Mutating a nanobody against an archaeal ribosomal protein S8

The surface covered by this nanobody consisted of two helical patches and their neighboring loops, with tyrosines set among charged side chains. It belonged to 30S ribosomal protein S8 from a Candidatus Aenigmatarchaeota archaeon. All structures and binding effects described here were computed, and would need to be confirmed by experiment.

Target sequence: MSRDTLGEGLTKIRNAENAGHKKCVVKGSKLLKAVLEVMQRYGYVGDLKVIESVPKLIEVELLGKINYCKAIKPRFSVGKNEFVKYEKRFLPGSDIGILIVSTSKGIMSHHEAKKLGIGGKLLAYVY

Starting nanobody sequence: QVQLVESGGGSVQPGESLRLSCQASGRLSDFIQVAWYRQAPGKQRELVARITMQGITNYGDSAWGRFTISRDNTRNTVYLQMTSLNVEDTAVYYCNGLRLVVSSDEPYEHYWGRGTQVTVSS

Backbone model:
Amino acid sequence: MSRDTLGEGLTKIRNAENAGHKKCVVKGSKLLKAVLEVMQRYGYVGDLKVIESVPKLIEVELLGKINYCKAIKPRFSVGKNEFVKYEKRFLPGSDIGILIVSTSKGIMSHHEAKKLGIGGKLLAYVY
Amino acid sequence: QVQLVESGGGSVQPGESLRLSCQASGRLSDFIQVAWYRQAPGKQRELVARITMQGITNYGDSAWGRFTISRDNTRNTVYLQMTSLNVEDTAVYYCNGLRLVVSSDEPYEHYWGRGTQVTVSS
């Protein structure tokens, strides 16, 4: 069975948020941590603690600010001028939520990518 | 150079209110988030409140539902409205911001203000 750490991690976080938990522990990966760091700087999650275990874990502080989050499959390639199409597809409004994008300059929100004038591959969304 | 400047601190009596301001010298809309932290003597700096570019607010335990953070992009200012102040709120309050910068190598810059003193005493 193929493991999708990003998808499984975000699903676990969404379920824990809906259950009103204050913390959630997910399997760690470099990709998931980078996505969580974007979510953190936009206020969707709080502190992130990496637990150096086998397997590596990430403890995520939950703030009650996530209405929905999900990994995007497939990881659509998006040009620098194409973000509006995917904002309309995945987000409830033009200024609500973020798309999380893998770019040549790192993993960031679509707001950051637009400001930098770059595109990338869509990884996830949160609102 | 972009700076964050706090104002509105001072001395008040318990039960009174203060409004702190954090003014950005650049465009506030370039900040992904702005937060208020505070540090009392002998204690670690702690989060009081945070507001993000999307308007999401987070409050530290010390706020106790008494504080409200807001942002006004037209005035390039983030406010912390503090009500029902008590002696335990005495601290230096710091504005912190994470700014998105269009540069070739590092798109993020962290900024700290110098702080503003809030003193609550009878």

Residues were numbered sequentially along each chain, without antibody-specific numbering. In the starting model, the binder's CDR2 loop lay along target residues Tyr42 to Tyr44, while CDR1 and CDR3 met the target's Arg41, Glu112 and Lys115. All mutations were in the binder, and each variant was compared with the parent, meaning the best design up to that point.

L98P+Y108K changed two CDR3 residues. Leu98 had rested against target Arg41, while Tyr108 had lain against target Arg41 and Glu112 and hydrogen bonded to both. The predicted effect was strongly negative, and no reliable binding arrangement emerged. Lysine lacks the ring and would bring a positive charge near the arginine, while proline may have distorted the base of the loop.

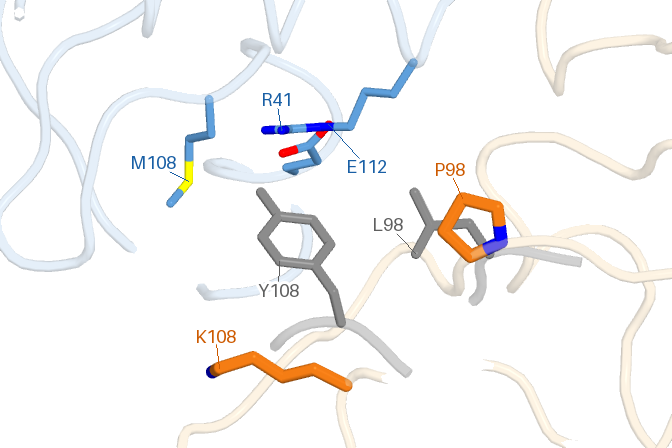
L98P+Y108K laid onto the parent's pose near target Arg41, Met108 and Glu112, with old side chains gray, new ones orange and target residues blue. These views use one predicted model apiece and draw its polar contacts as dashes; only those that persist from model to model count as bonds in the text.

M53Q+L98I replaced CDR2 Met53, which touched target Tyr42 and His111, along with Leu98 beside target Arg41. The pair was predicted to destabilize the complex severely, leaving its geometry uncertain. A polar amide may suit those two rings less well than methionine, although isoleucine's branching could also have disturbed CDR3.

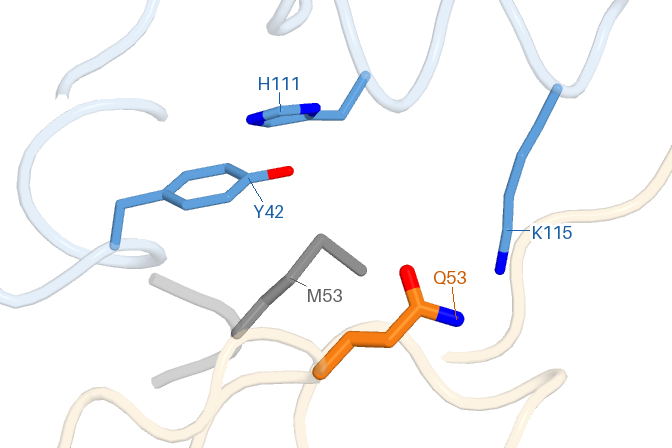
M53Q with target Tyr42, His111 and Lys115.

T52A+Q54N shortened two CDR2 side chains that contacted target Tyr42. Thr52 had also hydrogen bonded to that residue's backbone, and Gln54 to target His111 and the Gly97 backbone. The change was expected to help binding, and this variant became the parent. Both new residues still touched Tyr42, but the old hydrogen bonds gave way to one from Asn54 to target Tyr44. Binder Asn58 also left target Leu63 and bonded to the Gly43 backbone. The shorter side chains probably let the loop settle more comfortably along this stretch.

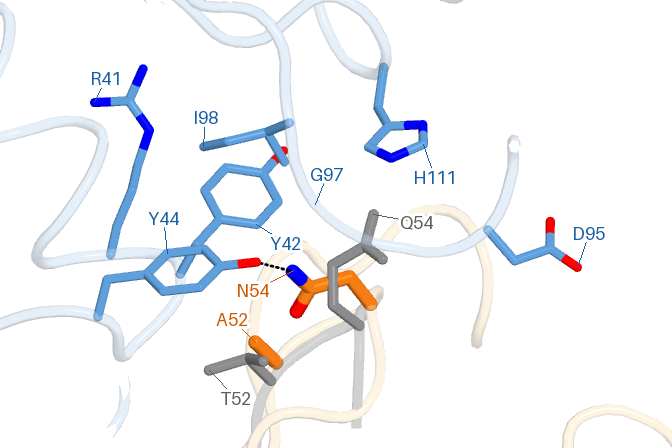
T52A+Q54N amid target Arg41, Tyr42, Tyr44, Gly97 and His111.

I56P+V102P put prolines in place of CDR2 Ile56, which covered target Gly43, Tyr44 and Lys65, and CDR3 Val102, which touched target Leu116. Here the predicted effect was negative. The prolines kept those contacts, but binder Met53 lost Tyr42, and Asn54 exchanged its original bond to Tyr44 for bonds through its backbone. A stiffened CDR2 may have seated its neighboring residues less well.

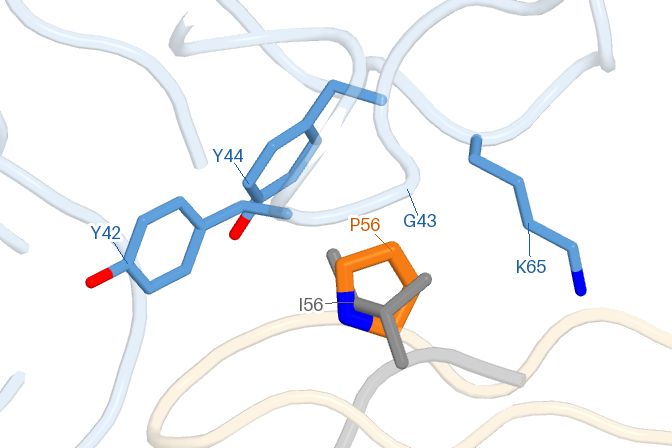
I56P beside target Tyr42, Gly43, Tyr44 and Lys65.

S29A+N54W altered CDR1 Ser29, which only grazed target Lys115, and Asn54, the partner of target Tyr42 and Tyr44. These mutations were expected to hurt binding. Ala29 remained peripheral, while Trp54 lay against Tyr42 and His111 without bonding to Tyr44. Binder Met53 and Asn58 also lost contact with Tyr42 and Gly43, respectively, suggesting that the large ring crowded the loop.

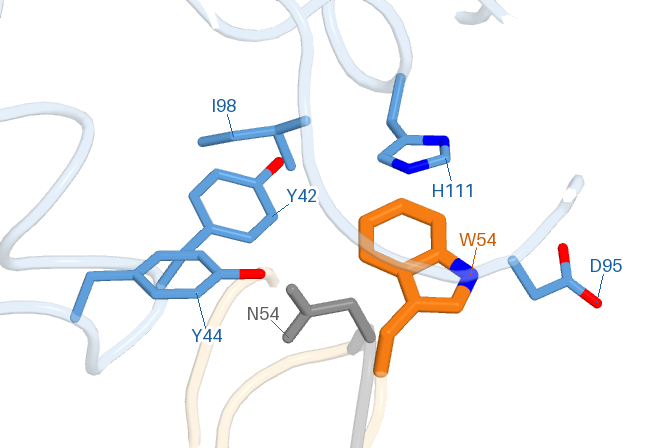
N54W among target Tyr42, Tyr44, Asp95, Ile98 and His111.

I56V+S103D trimmed Ile56, over target Gly43, Tyr44 and Lys65, and replaced CDR3 Ser103, which brushed target Lys105. The variant was predicted to stabilize the complex and became the new parent. Val56 retained Gly43 and Tyr44 and touched Tyr42 instead of Lys65, whereas Asp103 made no persistent contact. A smaller branched hydrocarbon plausibly fitted closer to the target backbone, though a longer-range electrostatic contribution from the aspartate could not be excluded.

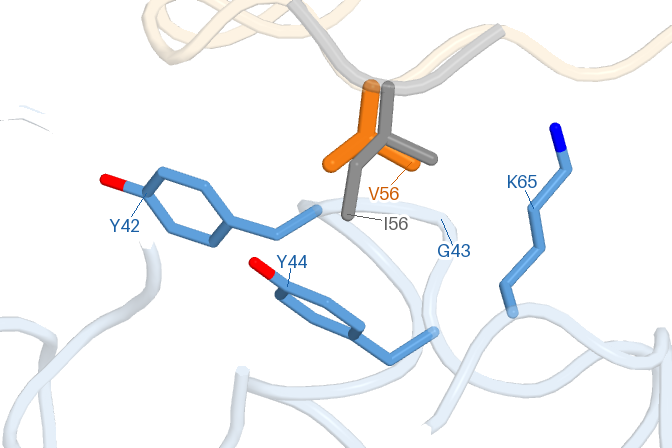
I56V next to target Tyr42, Gly43, Tyr44 and Lys65.

V56Q+Y108M exchanged Val56, which sat on target Tyr42 to Tyr44, and Tyr108, which bridged target Arg41 and Glu112. The predicted effect was large and negative. Gln56 hydrogen bonded to Tyr44 and the Tyr42 backbone, but binder Asn54 lost its bond to Tyr44, Thr57 its bond to Lys65, and Ile32 its contact with Tyr42. The new methionine touched Arg41 and the target's own Met108 without replacing the tyrosine's hydrogen bonds. The new interactions apparently could not repay these losses.

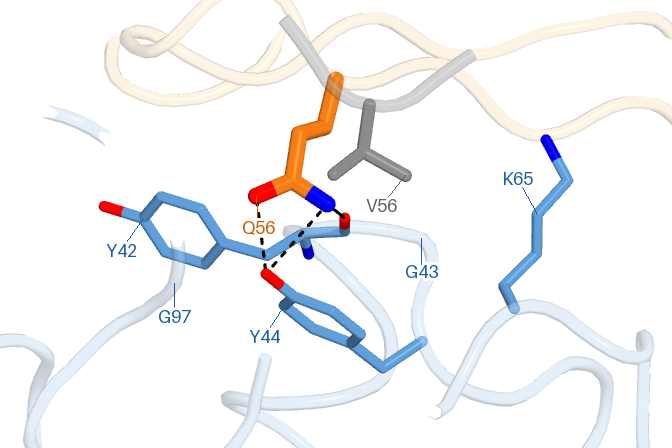
V56Q with target Tyr42, Gly43, Tyr44, Lys65 and Gly97.

D30E+V56Y lengthened CDR1 Asp30, which formed a salt bridge with target Lys115, and enlarged Val56 over target Tyr42 to Tyr44. This combination was expected to hurt binding considerably. Glu30 scarcely reached Lys115 despite keeping the charge. Tyr56 covered Gly43, Tyr44 and Lys65, but the same Asn54, Thr57 and Ile32 interactions disappeared as with glutamine, and binder Asp61 came near the like-charged target Glu61. The repeated losses suggested that long side chains at position 56 displaced their neighbors.

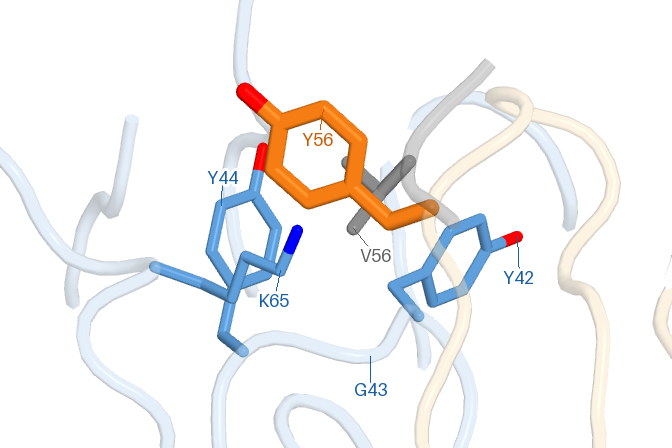
V56Y against target Tyr42, Gly43, Tyr44 and Lys65.

I32D+L98Q made two hydrophobic residues polar. Ile32, in CDR1, had nestled among target Arg41, Tyr42 and Glu112, and Leu98 had adjoined Arg41. A marked destabilization of the complex was predicted, and the binder could not be placed with confidence. Although aspartate might pair with an arginine, here it would probably be partly buried near Glu112, and both mutations removed nonpolar surface.

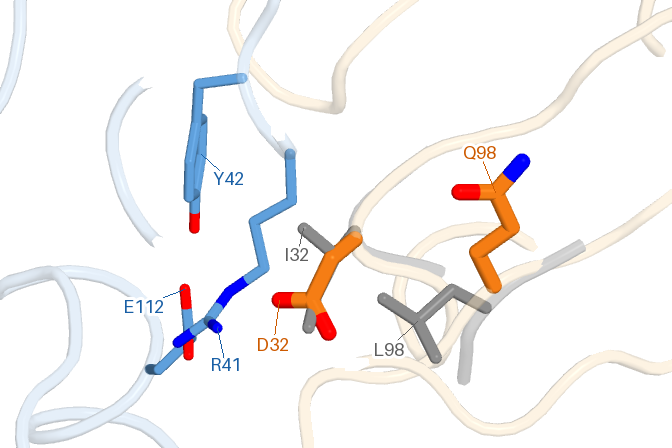
I32D+L98Q laid onto the parent's pose by target Arg41, Tyr42 and Glu112.

T57Y+L100I changed CDR2 Thr57, whose backbone hydrogen bonded to target Lys65, and CDR3 Leu100, which lay across target Glu112, Lys115 and Leu116. The predicted effect on binding was negative. Both replacements preserved those interactions, while binder Asn58 shifted from resting on Gly43 toward Leu63. The contacts offered no clear explanation.

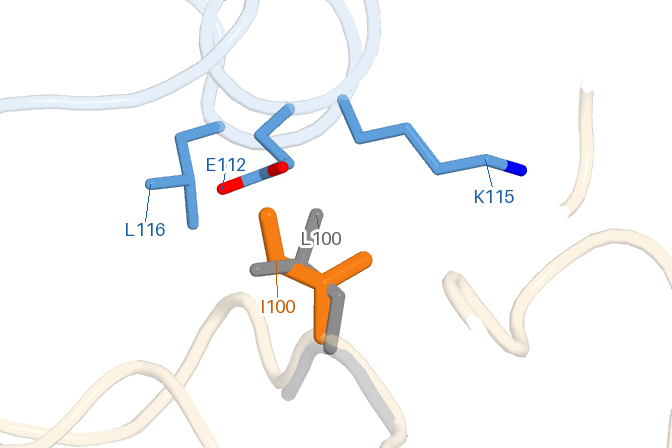
L100I facing target Glu112, Lys115 and Leu116.

V56S+Y108W replaced Val56, on target Tyr42 to Tyr44, and Tyr108, between target Arg41 and Glu112. The mutations were expected to hurt binding greatly, and the model gave no dependable placement. Serine offered little nonpolar surface, while tryptophan was bulkier than tyrosine and lacked its hydroxyl. An aromatic ring by itself might therefore have been insufficient at position 108.

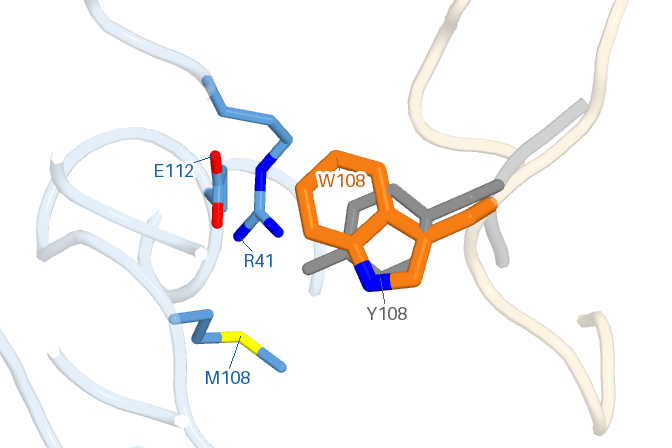
Y108W near target Arg41, Met108 and Glu112.

R50K+N54M altered CDR2 Arg50, in only marginal contact with target Gln40, and Asn54, which touched target Tyr42 and bonded to Tyr44. Together they were predicted to destabilize the complex substantially. Lys50 stayed marginal. Met54 reached Tyr42, Asp95, Ile96 and His111, but the Tyr44 bond was gone and binder Val56 lost Tyr42. As with tryptophan, broader contact seemed a poor substitute for a small, well-placed amide.

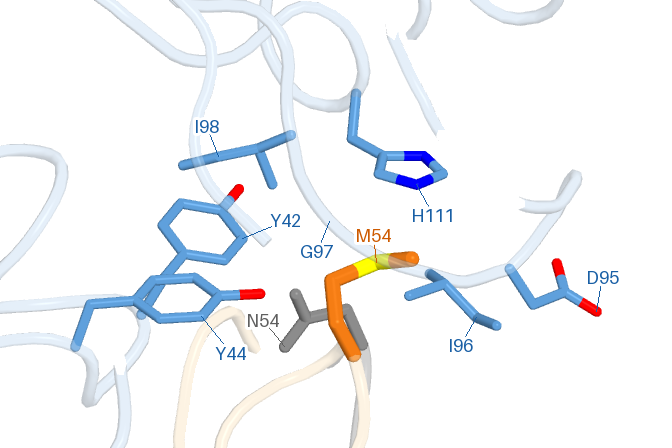
N54M surrounded by target Tyr42, Tyr44, Asp95, Ile96 and His111.

S29Q+L100F enlarged Ser29, at the fringe of target Lys115, and Leu100, against target Glu112, Lys115 and Leu116. The predicted effect was sharply negative, with no well-defined complex. A rigid ring may not have fitted against this helix. Together with the isoleucine variant, this hinted that leucine's particular shape mattered, although neither replacement was tried alone.

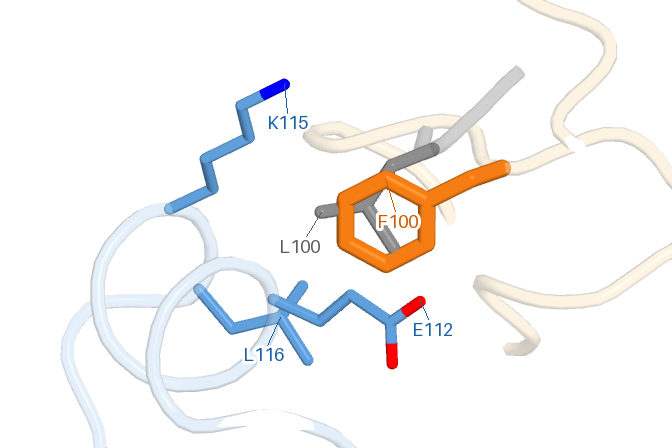
L100F beside target Glu112, Lys115 and Leu116.

N58Q+V102L added a carbon to each of two side chains. Asn58 in CDR2 had rested on target Gly43 and bonded to its backbone, and Val102 had lightly touched target Lys115 and Leu116. The variant was expected to hurt binding a great deal. Leu102 made fuller contact with both residues, but Gln58 abandoned Gly43 for Leu63, and binder Met53 lost His111. The longer amide presumably overshot its backbone partner.

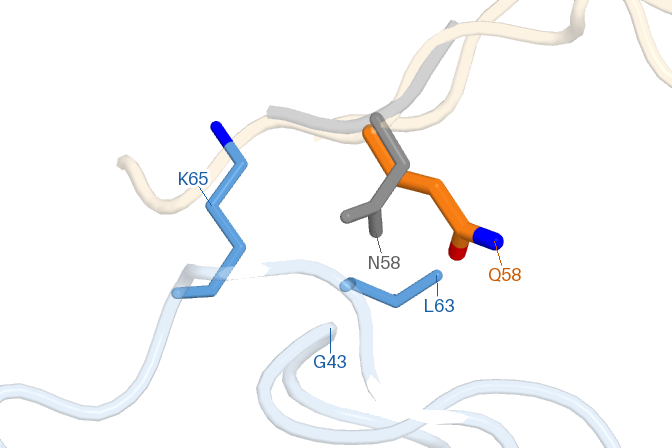
N58Q with target Gly43, Leu63 and Lys65.

Q33Y+P107L replaced CDR1 Gln33, which skimmed target Arg41, and CDR3 Pro107, which touched target Leu116. The predicted effect was positive, and both mutations were carried into the next parent. Tyr33 lay against Arg41, while Leu107 kept Leu116 and added target Lys105. Binder Arg50 now also contacted Arg41 and hydrogen bonded to the backbones of Gln40 and Arg41. An aromatic face suits arginine, and leucine can cover the hydrocarbon stem of lysine, so either mutation could have contributed.

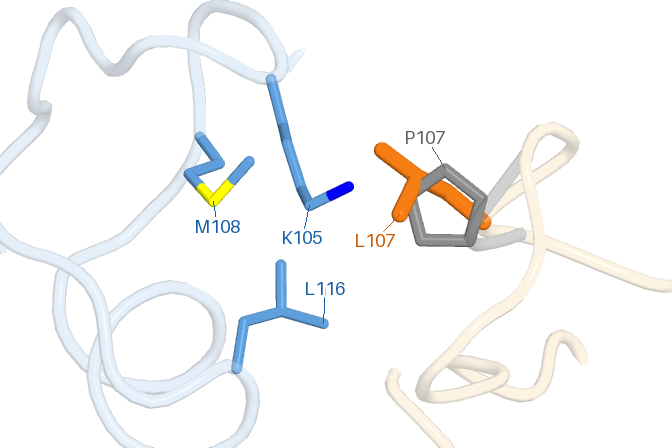
P107L near target Lys105, Met108 and Leu116.

Y33D+N54D put carboxylates in place of Tyr33, against target Arg41, and Asn54, beside target Tyr42 and Tyr44. The pair was predicted to destabilize the complex strongly. The binder shifted, leaving Asp33 only faintly touching Arg41, and Asp54 only faintly touching Tyr42 and His111. Binder Arg50 lost its bond to Gln40. Charge complementarity apparently did not replace the ring, and aspartate, though the size of asparagine, lacked its side-chain hydrogen bond donor.

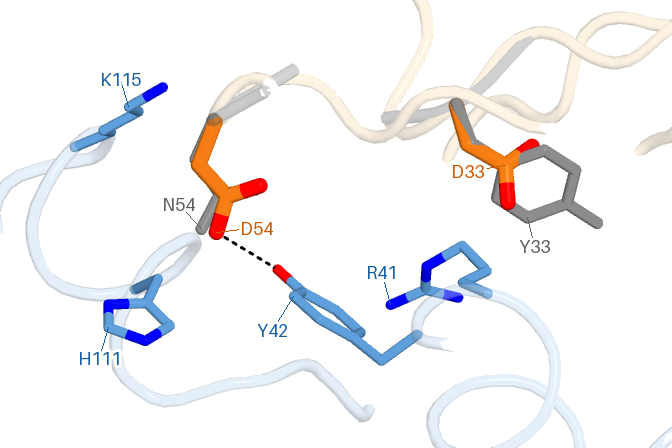
Y33D+N54D with the parent laid onto the variant's pose, near target Arg41, Tyr42, His111 and Lys115.

D30K+Y108M changed Asp30, the salt-bridge partner of target Lys115, and Tyr108, which bonded to target Arg41 and Glu112. The predicted effect was heavily negative, and no credible arrangement was found. Charge reversal probably turned attraction to Lys115 into repulsion, while methionine again could not supply the tyrosine's hydrogen bonds.

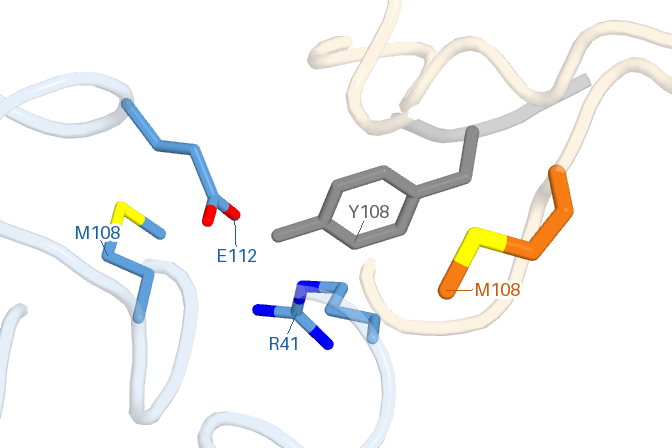
Y108M laid onto the parent's pose by target Arg41, Met108 and Glu112.

The best design overall carried Q33Y+T52A+Q54N+I56V+S103D+P107L. Its predicted binding was far better than that of the starting nanobody, and its interface was modelled with confidence.

Final nanobody sequence: QVQLVESGGGSVQPGESLRLSCQASGRLSDFIYVAWYRQAPGKQRELVARIAMNGVTNYGDSAWGRFTISRDNTRNTVYLQMTSLNVEDTAVYYCNGLRLVVDSDELYEHYWGRGTQVTVSS

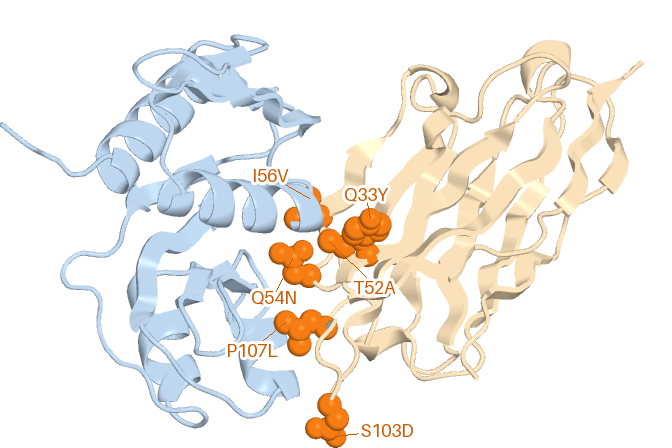
The final complex, with the target pale blue, the binder pale orange and side chains that differ from the start as orange spheres.

Because mutations came in pairs, the preferences at single positions remained inferences. Around target Arg41, Tyr42 and Glu112, the predictions favored a hydrophobic Ile32 and aromatic Tyr33 on the binder, with Tyr108 supplying both a ring and hydrogen bonds and Arg50 reaching the target backbone. Along target Tyr42 to Tyr44, they favored compact residues: Ala52, a small branched hydrocarbon at 56, and short neutral amides at 54 and 58, flanking the nonpolar Met53 and the backbone bond from Thr57 to target Lys65. At target Lys115 and Leu116, they favored the short acidic Asp30 and the aliphatic Leu100, Val102 and Leu107.

The predictions disfavored variants that replaced binder Leu98 or Tyr108, lengthened or reversed the charge of Asp30, or put carboxylates at 32, 33 or 54. They also disfavored bulk at 54, 56, 58 and 100, and proline or polar residues at 56. On this surface, the favored side chains were those that added contact while leaving neighboring interactions in place.